Designing a minibinder for a bacterial sorting domain protein

The target was a bacterial protein annotated as containing a secretion system C-terminal sorting domain. The binding site was a patch of strands and adjoining loops, hydrophobic in the middle with charged residues around it.

Target sequence: MWRNPTGINRFPERTFIDKIPSLTTGVLRIRFGLAKEGYVNIQVYDLTGRCVETIVNKRMGRGYYNITRSFYSHPDGVYFVKMRVGEISRMEKIIRLR

Starting design: EKSFIEEIFDAFERVLKDAGLKELEERFVRLRKRFLSRNKDESDFFKIMAKFQSEFLAAIRKKKS

Structure prediction before any mutation:
Amino acid sequence: MWRNPTGINRFPERTFIDKIPSLTTGVLRIRFGLAKEGYVNIQVYDLTGRCVETIVNKRMGRGYYNITRSFYSHPDGVYFVKMRVGEISRMEKIIRLR
Amino acid sequence: EKSFIEEIFDAFERVLKDAGLKELEERFVRLRKRFLSRNKDESDFFKIMAKFQSEFLAAIRKKKS
Repeated sequence: MWRNPTGINRFPERTFIDKIPSLTTGVLRIRFGLAKEGYVNIQVYDLTGRCVETIVNKRMGRGYYNITRSFYSHPDGVYFVKMRVGEISRMEKIIRLR
Repeated sequence: EKSFIEEIFDAFERVLKDAGLKELEERFVRLRKRFLSRNKDESDFFKIMAKFQSEFLAAIRKKKS
């Protein structure tokens, strides 16, 4: 609901994670919402299962969030973004390619 | 509940499928099955994934050129 121009909702009605584009040249954008205070853990793993970056690891309040992270320092490859946002969790692939 | 290794296998298999790399996907599925049935030295997992990543990147770079 954070992109609903017809409503004035300051808080999402349900917790959600938006889809992440699968191909990137160097920028990772993660959008999510929390319908109530919850724990958020977002980490990036390489193909061997090593965590190469922790983006979020804390409790966060109700609201809409848009996190942007530079990925230019990482070599080309396939990476997985594992996300826990409150009670939902998801793993998305990203392909880092110059 | 799937283990993290199984999640990685599933996700990379999807990457290969989405890229249309059918021959590479078929080899990956066979090696994944063999690995899971024979239990699973962590260093063998790393070798498998590194090999297929290298082949995947080479294949998609050829498609871009």

Every structure and outcome described here was computed, and none was measured.

The 65-residue binder met the target with two helices. From helix 1, Phe4, Ile8, Ala11 and Phe12 covered a surface that included the target's Tyr45, Leu47, Val78 and Phe80, while Glu7 and Asp18 paired with target lysines. Helix 3 ran from the target's Leu47 and Thr48 to its Asp76, Ile95 and Leu97. Each mutant was compared with the parent sequence, meaning the best design up to that point.

The first mutant combined E7K and A11S, and the predicted loss was large. The binder's Glu7 had formed a salt bridge with the target's Lys82, and Ala11 had rested on its Phe80. The mutant could not be placed reliably. Putting a lysine opposite a lysine, or a hydroxyl against an aromatic ring, could each have been responsible.

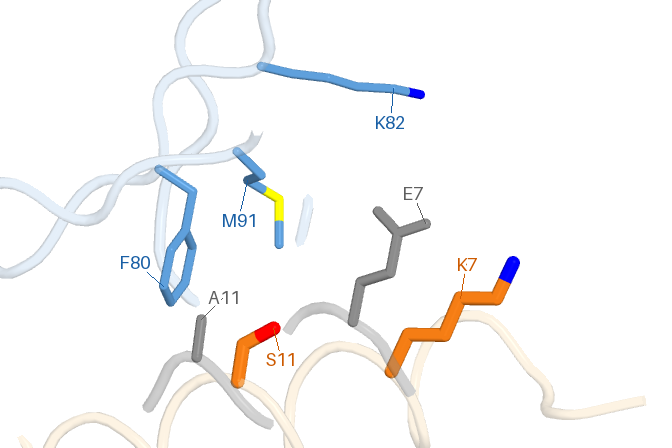
E7K and A11S near the target's Phe80, Lys82 and Met91, with old side chains in gray, new ones in orange and target residues in blue. Throughout, dashed lines are the polar contacts of just the one model drawn; some don't hold up in repeat predictions, and the text doesn't count them.

With F12L and F45L, the modelled interaction got weaker. Phe12 had touched the target's Leu47 and Val78, but leucine reached only Leu47. In helix 3, the binder's Leu45 lost the contact Phe45 had made with the target's Thr48. The Glu7 salt bridge also disappeared. The smaller side chains probably covered less of the target, though the cost could not be divided between them.

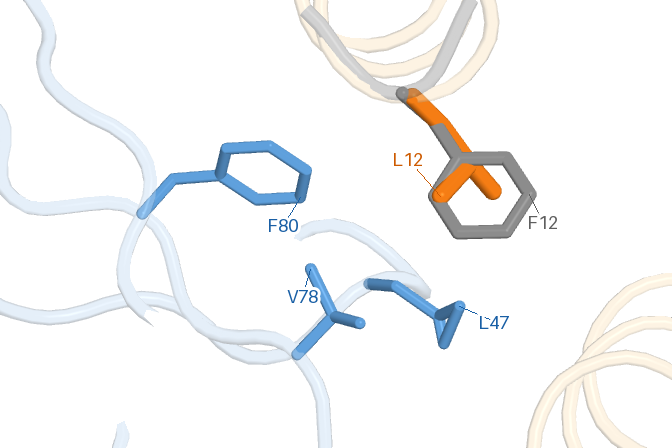
F12L beside the target's Leu47, Val78 and Phe80.

R38G was predicted to be tolerated, with no real change. This binder loop position made no lasting contact with the target as either arginine or glycine, and the parent sequence was kept.

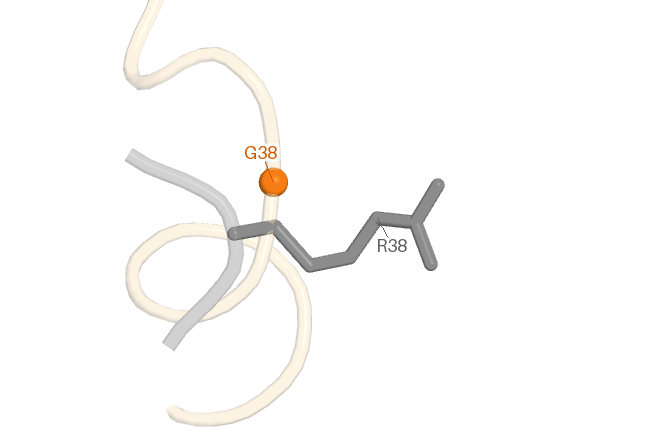
R38G, with no target residue close enough to be drawn.

F4L with I60V also left the modelled interaction about the same. Leu4 kept Phe4's contact with the target's Tyr45 but not with Gly49, and Val60 only grazed the target's Leu97, which Ile60 had leaned on. The binder's Glu7 gained a contact with the target's Met91. Neither edit was carried forward.

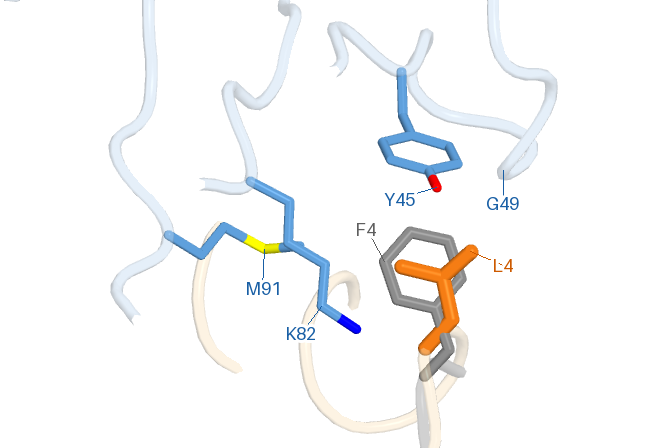
F4L among the target's Tyr45, Gly49, Lys82 and Met91.

F12H made the modelled interface deteriorate sharply. Phe12 had lain against the target's Leu47 and Val78, and with histidine no dependable complex emerged. A smaller, polar ring presumably made a poor partner for those purely hydrocarbon side chains.

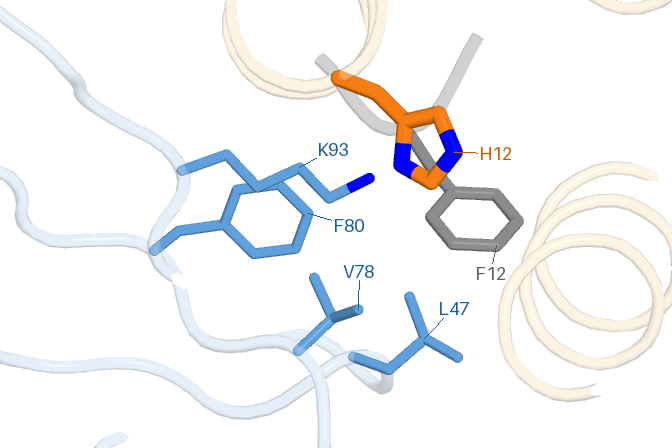
F12H near the target's Leu47, Val78, Phe80 and Lys93.

The L57V mutant was expected to be a weaker binder. Leu57 in helix 3 had lain over the target's Asp76 and Gly77, while the mutant's placement was uncertain. Valine is shorter and less suited to a helix, so it may have failed to reach that surface.

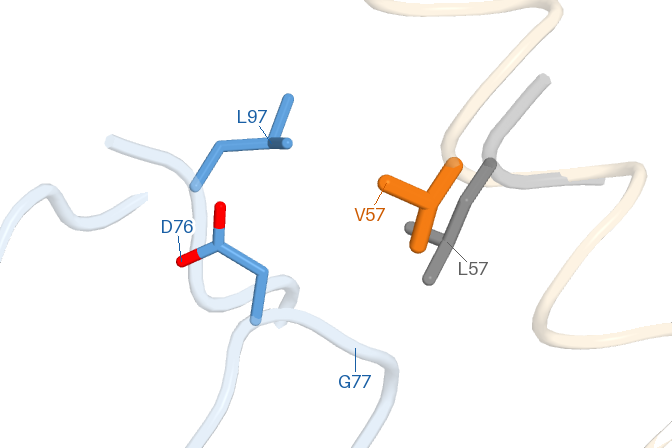
L57V near the target's Asp76, Gly77 and Leu97.

F4I with F12D brought a large predicted loss. Phe4 had covered the target's Tyr45 and Gly49, and Phe12 its Leu47 and Val78, but this mutant found no trustworthy binding position. Burying an aspartate's charge against hydrophobic residues was the likelier problem, although the edits were not separated.

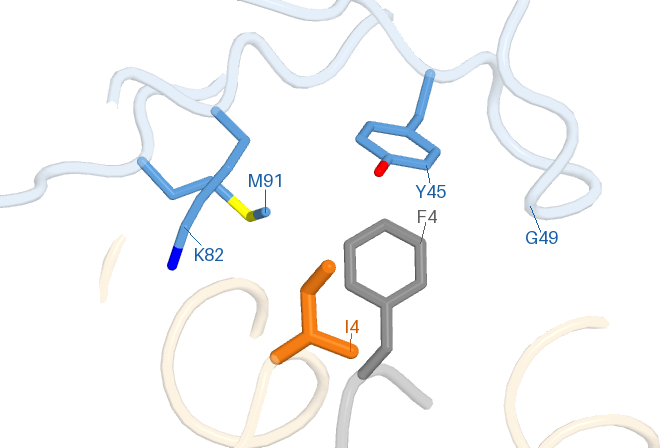
F4I among the target's Tyr45, Gly49, Lys82 and Met91.

F46W was predicted to be severely damaging. The binder's Phe46 had sat against the target's Thr48, and the tryptophan version could not be docked with confidence. The larger double ring may not have fitted beside that target loop.

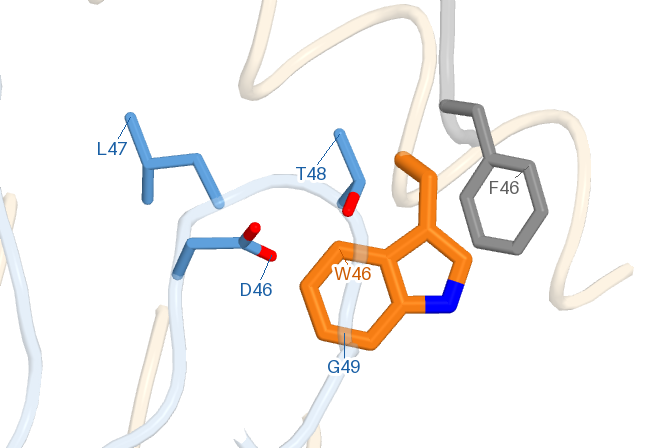
F46W beside the target's Asp46, Leu47, Thr48 and Gly49.

With F12Y and D18P, the modelled interaction got much weaker. The parent sequence had Phe12 on the target's Leu47 and Val78 and a salt bridge from Asp18 to its Lys93. No reliable arrangement was found for the mutant. Tyrosine brought a hydroxyl to a hydrophobic patch, while proline removed a charge and could have distorted helix 1, so either might have been the cause.

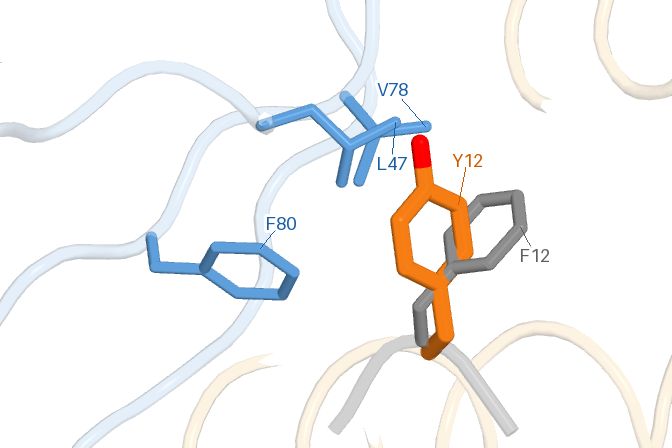
F12Y, laid onto the earlier design's pose, near the target's Leu47, Val78 and Phe80.

F4W gave a predicted loss. Phe4 had touched the target's Tyr45 and Gly49, whereas tryptophan touched Thr48 and Gly49, and the Glu7 salt bridge to Lys82 was lost. The bigger ring seemed to need a different position, away from the tyrosine.

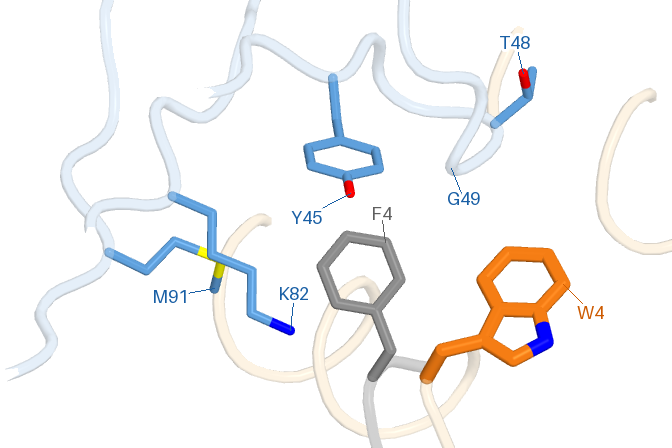
F4W near the target's Tyr45, Thr48, Gly49, Lys82 and Met91.

F52T was predicted to be advantageous, and this mutant became the parent sequence. Neither phenylalanine nor threonine at this helix 3 position made steady contact with the target, so the contacts did not explain the gain. An effect on the binder's own packing was one possibility.

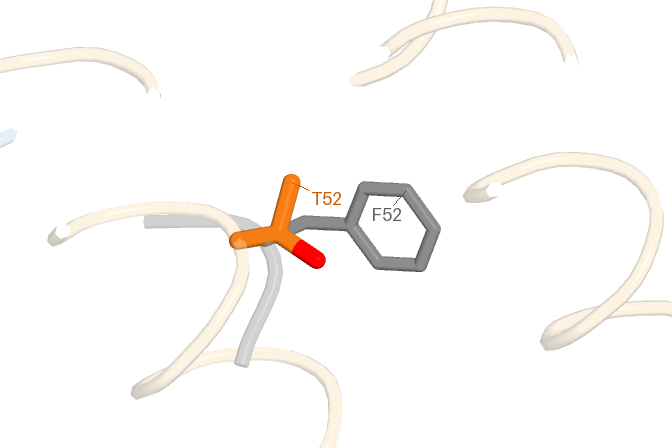
F52T, with no target residue near enough to be shown.

E13V made little predicted difference and was not adopted. Position 13 in helix 1 stayed clear of the target before and after. The Glu7 salt bridge to the target's Lys82 dropped out, which suggested that this pairing was not indispensable.

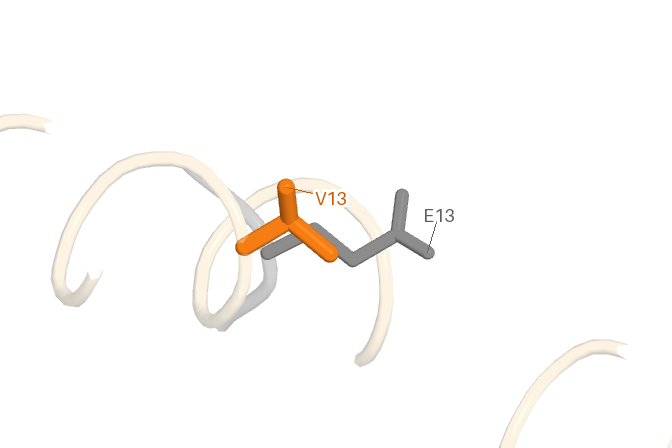
E13V, with no target residue within drawing distance.

F4L, now on its own, was predicted to be tolerated. Leucine retained the phenylalanine's contacts with the target's Tyr45 and Gly49, and Glu7 again picked up Met91. An aromatic ring was apparently not required here, but with no gain the parent sequence kept Phe4.

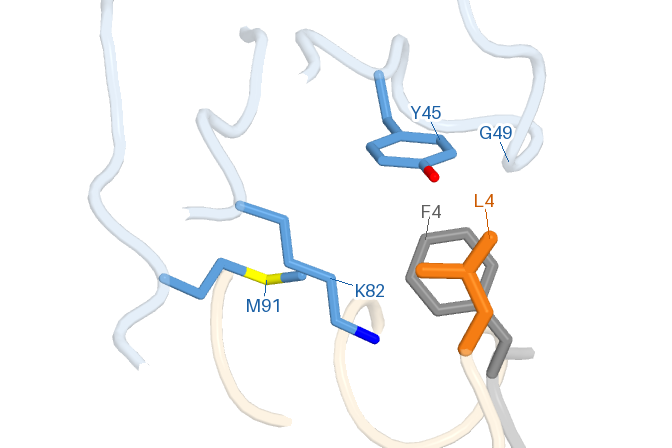
F4L beside the target's Tyr45, Gly49, Lys82 and Met91.

Under F46L and L57H, the modelled interface deteriorated greatly. Phe46 had met the target's Thr48, and Leu57 its Asp76 and Gly77, but the mutant had no convincing placement. Both positions had already been sensitive to single edits, and either the smaller residue at 46 or the polar ring at 57 could have spoiled the fit.

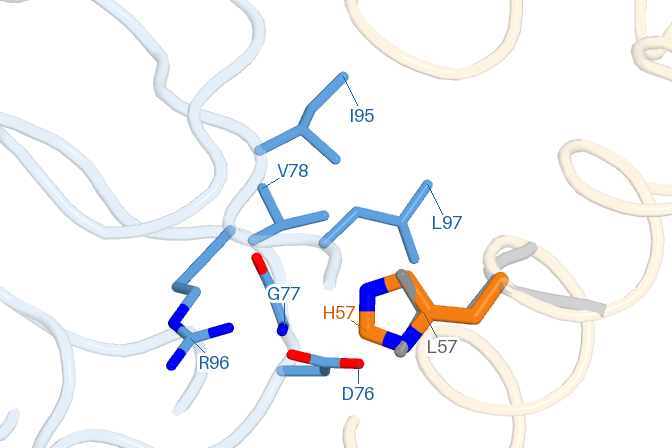
L57H, laid onto the earlier design's pose, near the target's Asp76, Gly77, Val78, Ile95, Arg96 and Leu97.

With A50L, the modelled interaction got stronger. Ala50 in helix 3 had made no stable contact, whereas leucine reached the target's Thr48. The longer hydrophobic side chain probably filled unused space beside the threonine. The edit joined F52T in the parent sequence.

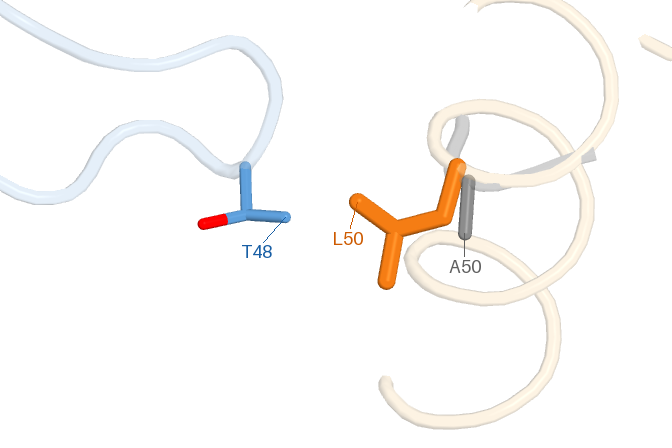
A50L next to the target's Thr48.

Q53N with F56M was predicted to be highly damaging. The binder's Gln53 had touched the target's Leu47 and Gly77 and hydrogen-bonded to the backbone of Val78, while Phe56 had covered Val78 and Ile95. The mutant could not be positioned with any certainty. Asparagine may have been too short for the hydrogen bond, or methionine a poor substitute for the flat ring.

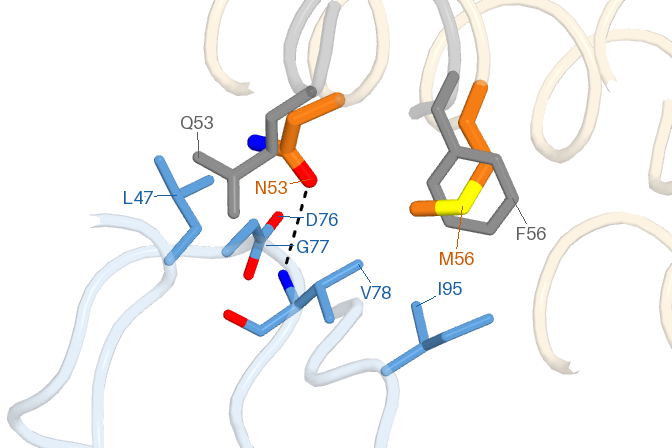
Q53N and F56M near the target's Leu47, Asp76, Gly77, Val78 and Ile95.

I5V with F45R produced a predicted gain, and both edits entered the parent sequence. Position 5 in helix 1 had no steady target contact with either residue. At binder position 45, the phenylalanine's packing against the target's Thr48 gave way to a hydrogen bond from arginine to that residue's backbone. A long donor side chain suits an exposed loop carbonyl, making this a plausible explanation, but neither edit was tested alone.

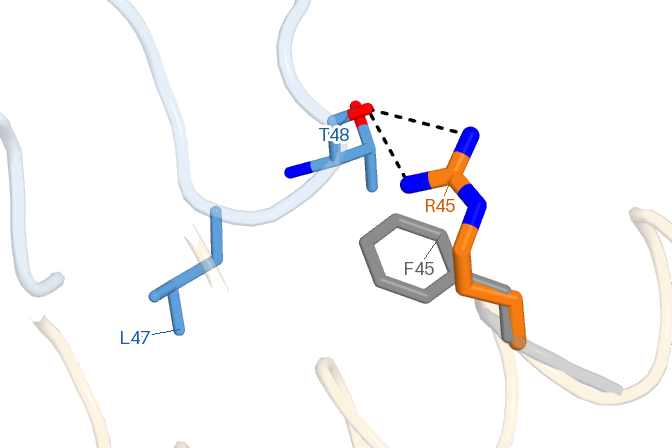
F45R beside the target's Leu47 and Thr48.

The I8F and A11G mutant was expected to be a far weaker binder. In the parent sequence, Ile8 had nestled against the target's Leu47 and Phe80, and Ala11 against Phe80. No credible complex was obtained after the edits. Phenylalanine may have crowded the site, while glycine removed a contacting methyl group and could have loosened the helix.

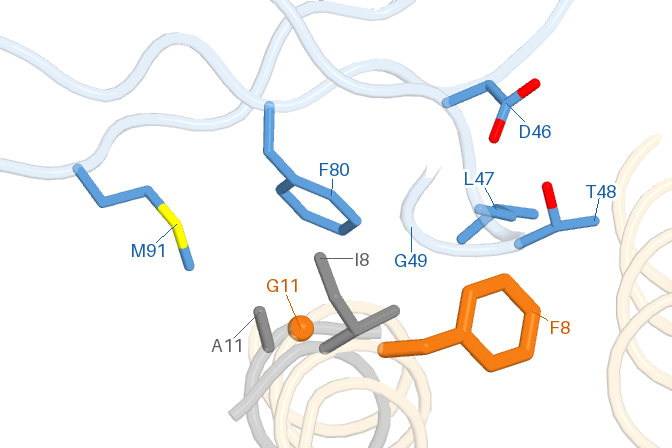
I8F and A11G, laid onto the earlier design's pose, near the target's Asp46, Leu47, Thr48, Gly49, Phe80 and Met91.

The best design overall therefore carried I5V, F45R, A50L and F52T. It was expected to be a much stronger binder than the starting design, and its interface was modelled with confidence.

Final design: EKSFVEEIFDAFERVLKDAGLKELEERFVRLRKRFLSRNKDESDRFKIMLKTQSEFLAAIRKKKS

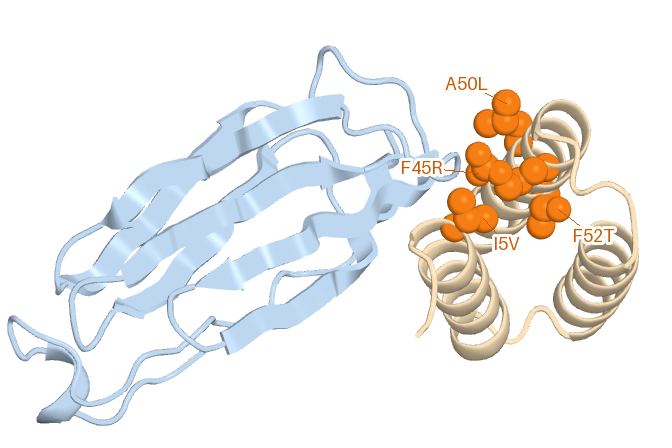
The whole final complex, with the target in pale blue, the binder in pale orange and side chains that differ from the start as orange spheres.

Taken together, the predictions favored a closely fitted hydrophobic cover for the target's Leu47, Val78 and Phe80. On helix 1, that meant Phe12, with Ile8 and Ala11 beside it, and phenylalanine or leucine at position 4 against the target's Tyr45. On helix 3, they favored Phe46 and Leu50 against the target's Thr48, and Leu57 over its Asp76 and Gly77. Arg45 and Gln53 supplied hydrogen bonds to the target's backbone, and Phe56 covered its Val78 and Ile95, though these three, like Ile8 and Ala11, were only changed in paired edits. Threonine was preferred to phenylalanine at binder position 52, for reasons the contacts left open.

Around the edge, the favored design kept opposite charges together, with the binder's Glu7, Asp18 and Arg61 facing the target's Lys82, Lys93 and Asp76. The predictions argued against polar or charged side chains at binder position 12, tryptophan at 4 or 46, and the shorter valine at 57.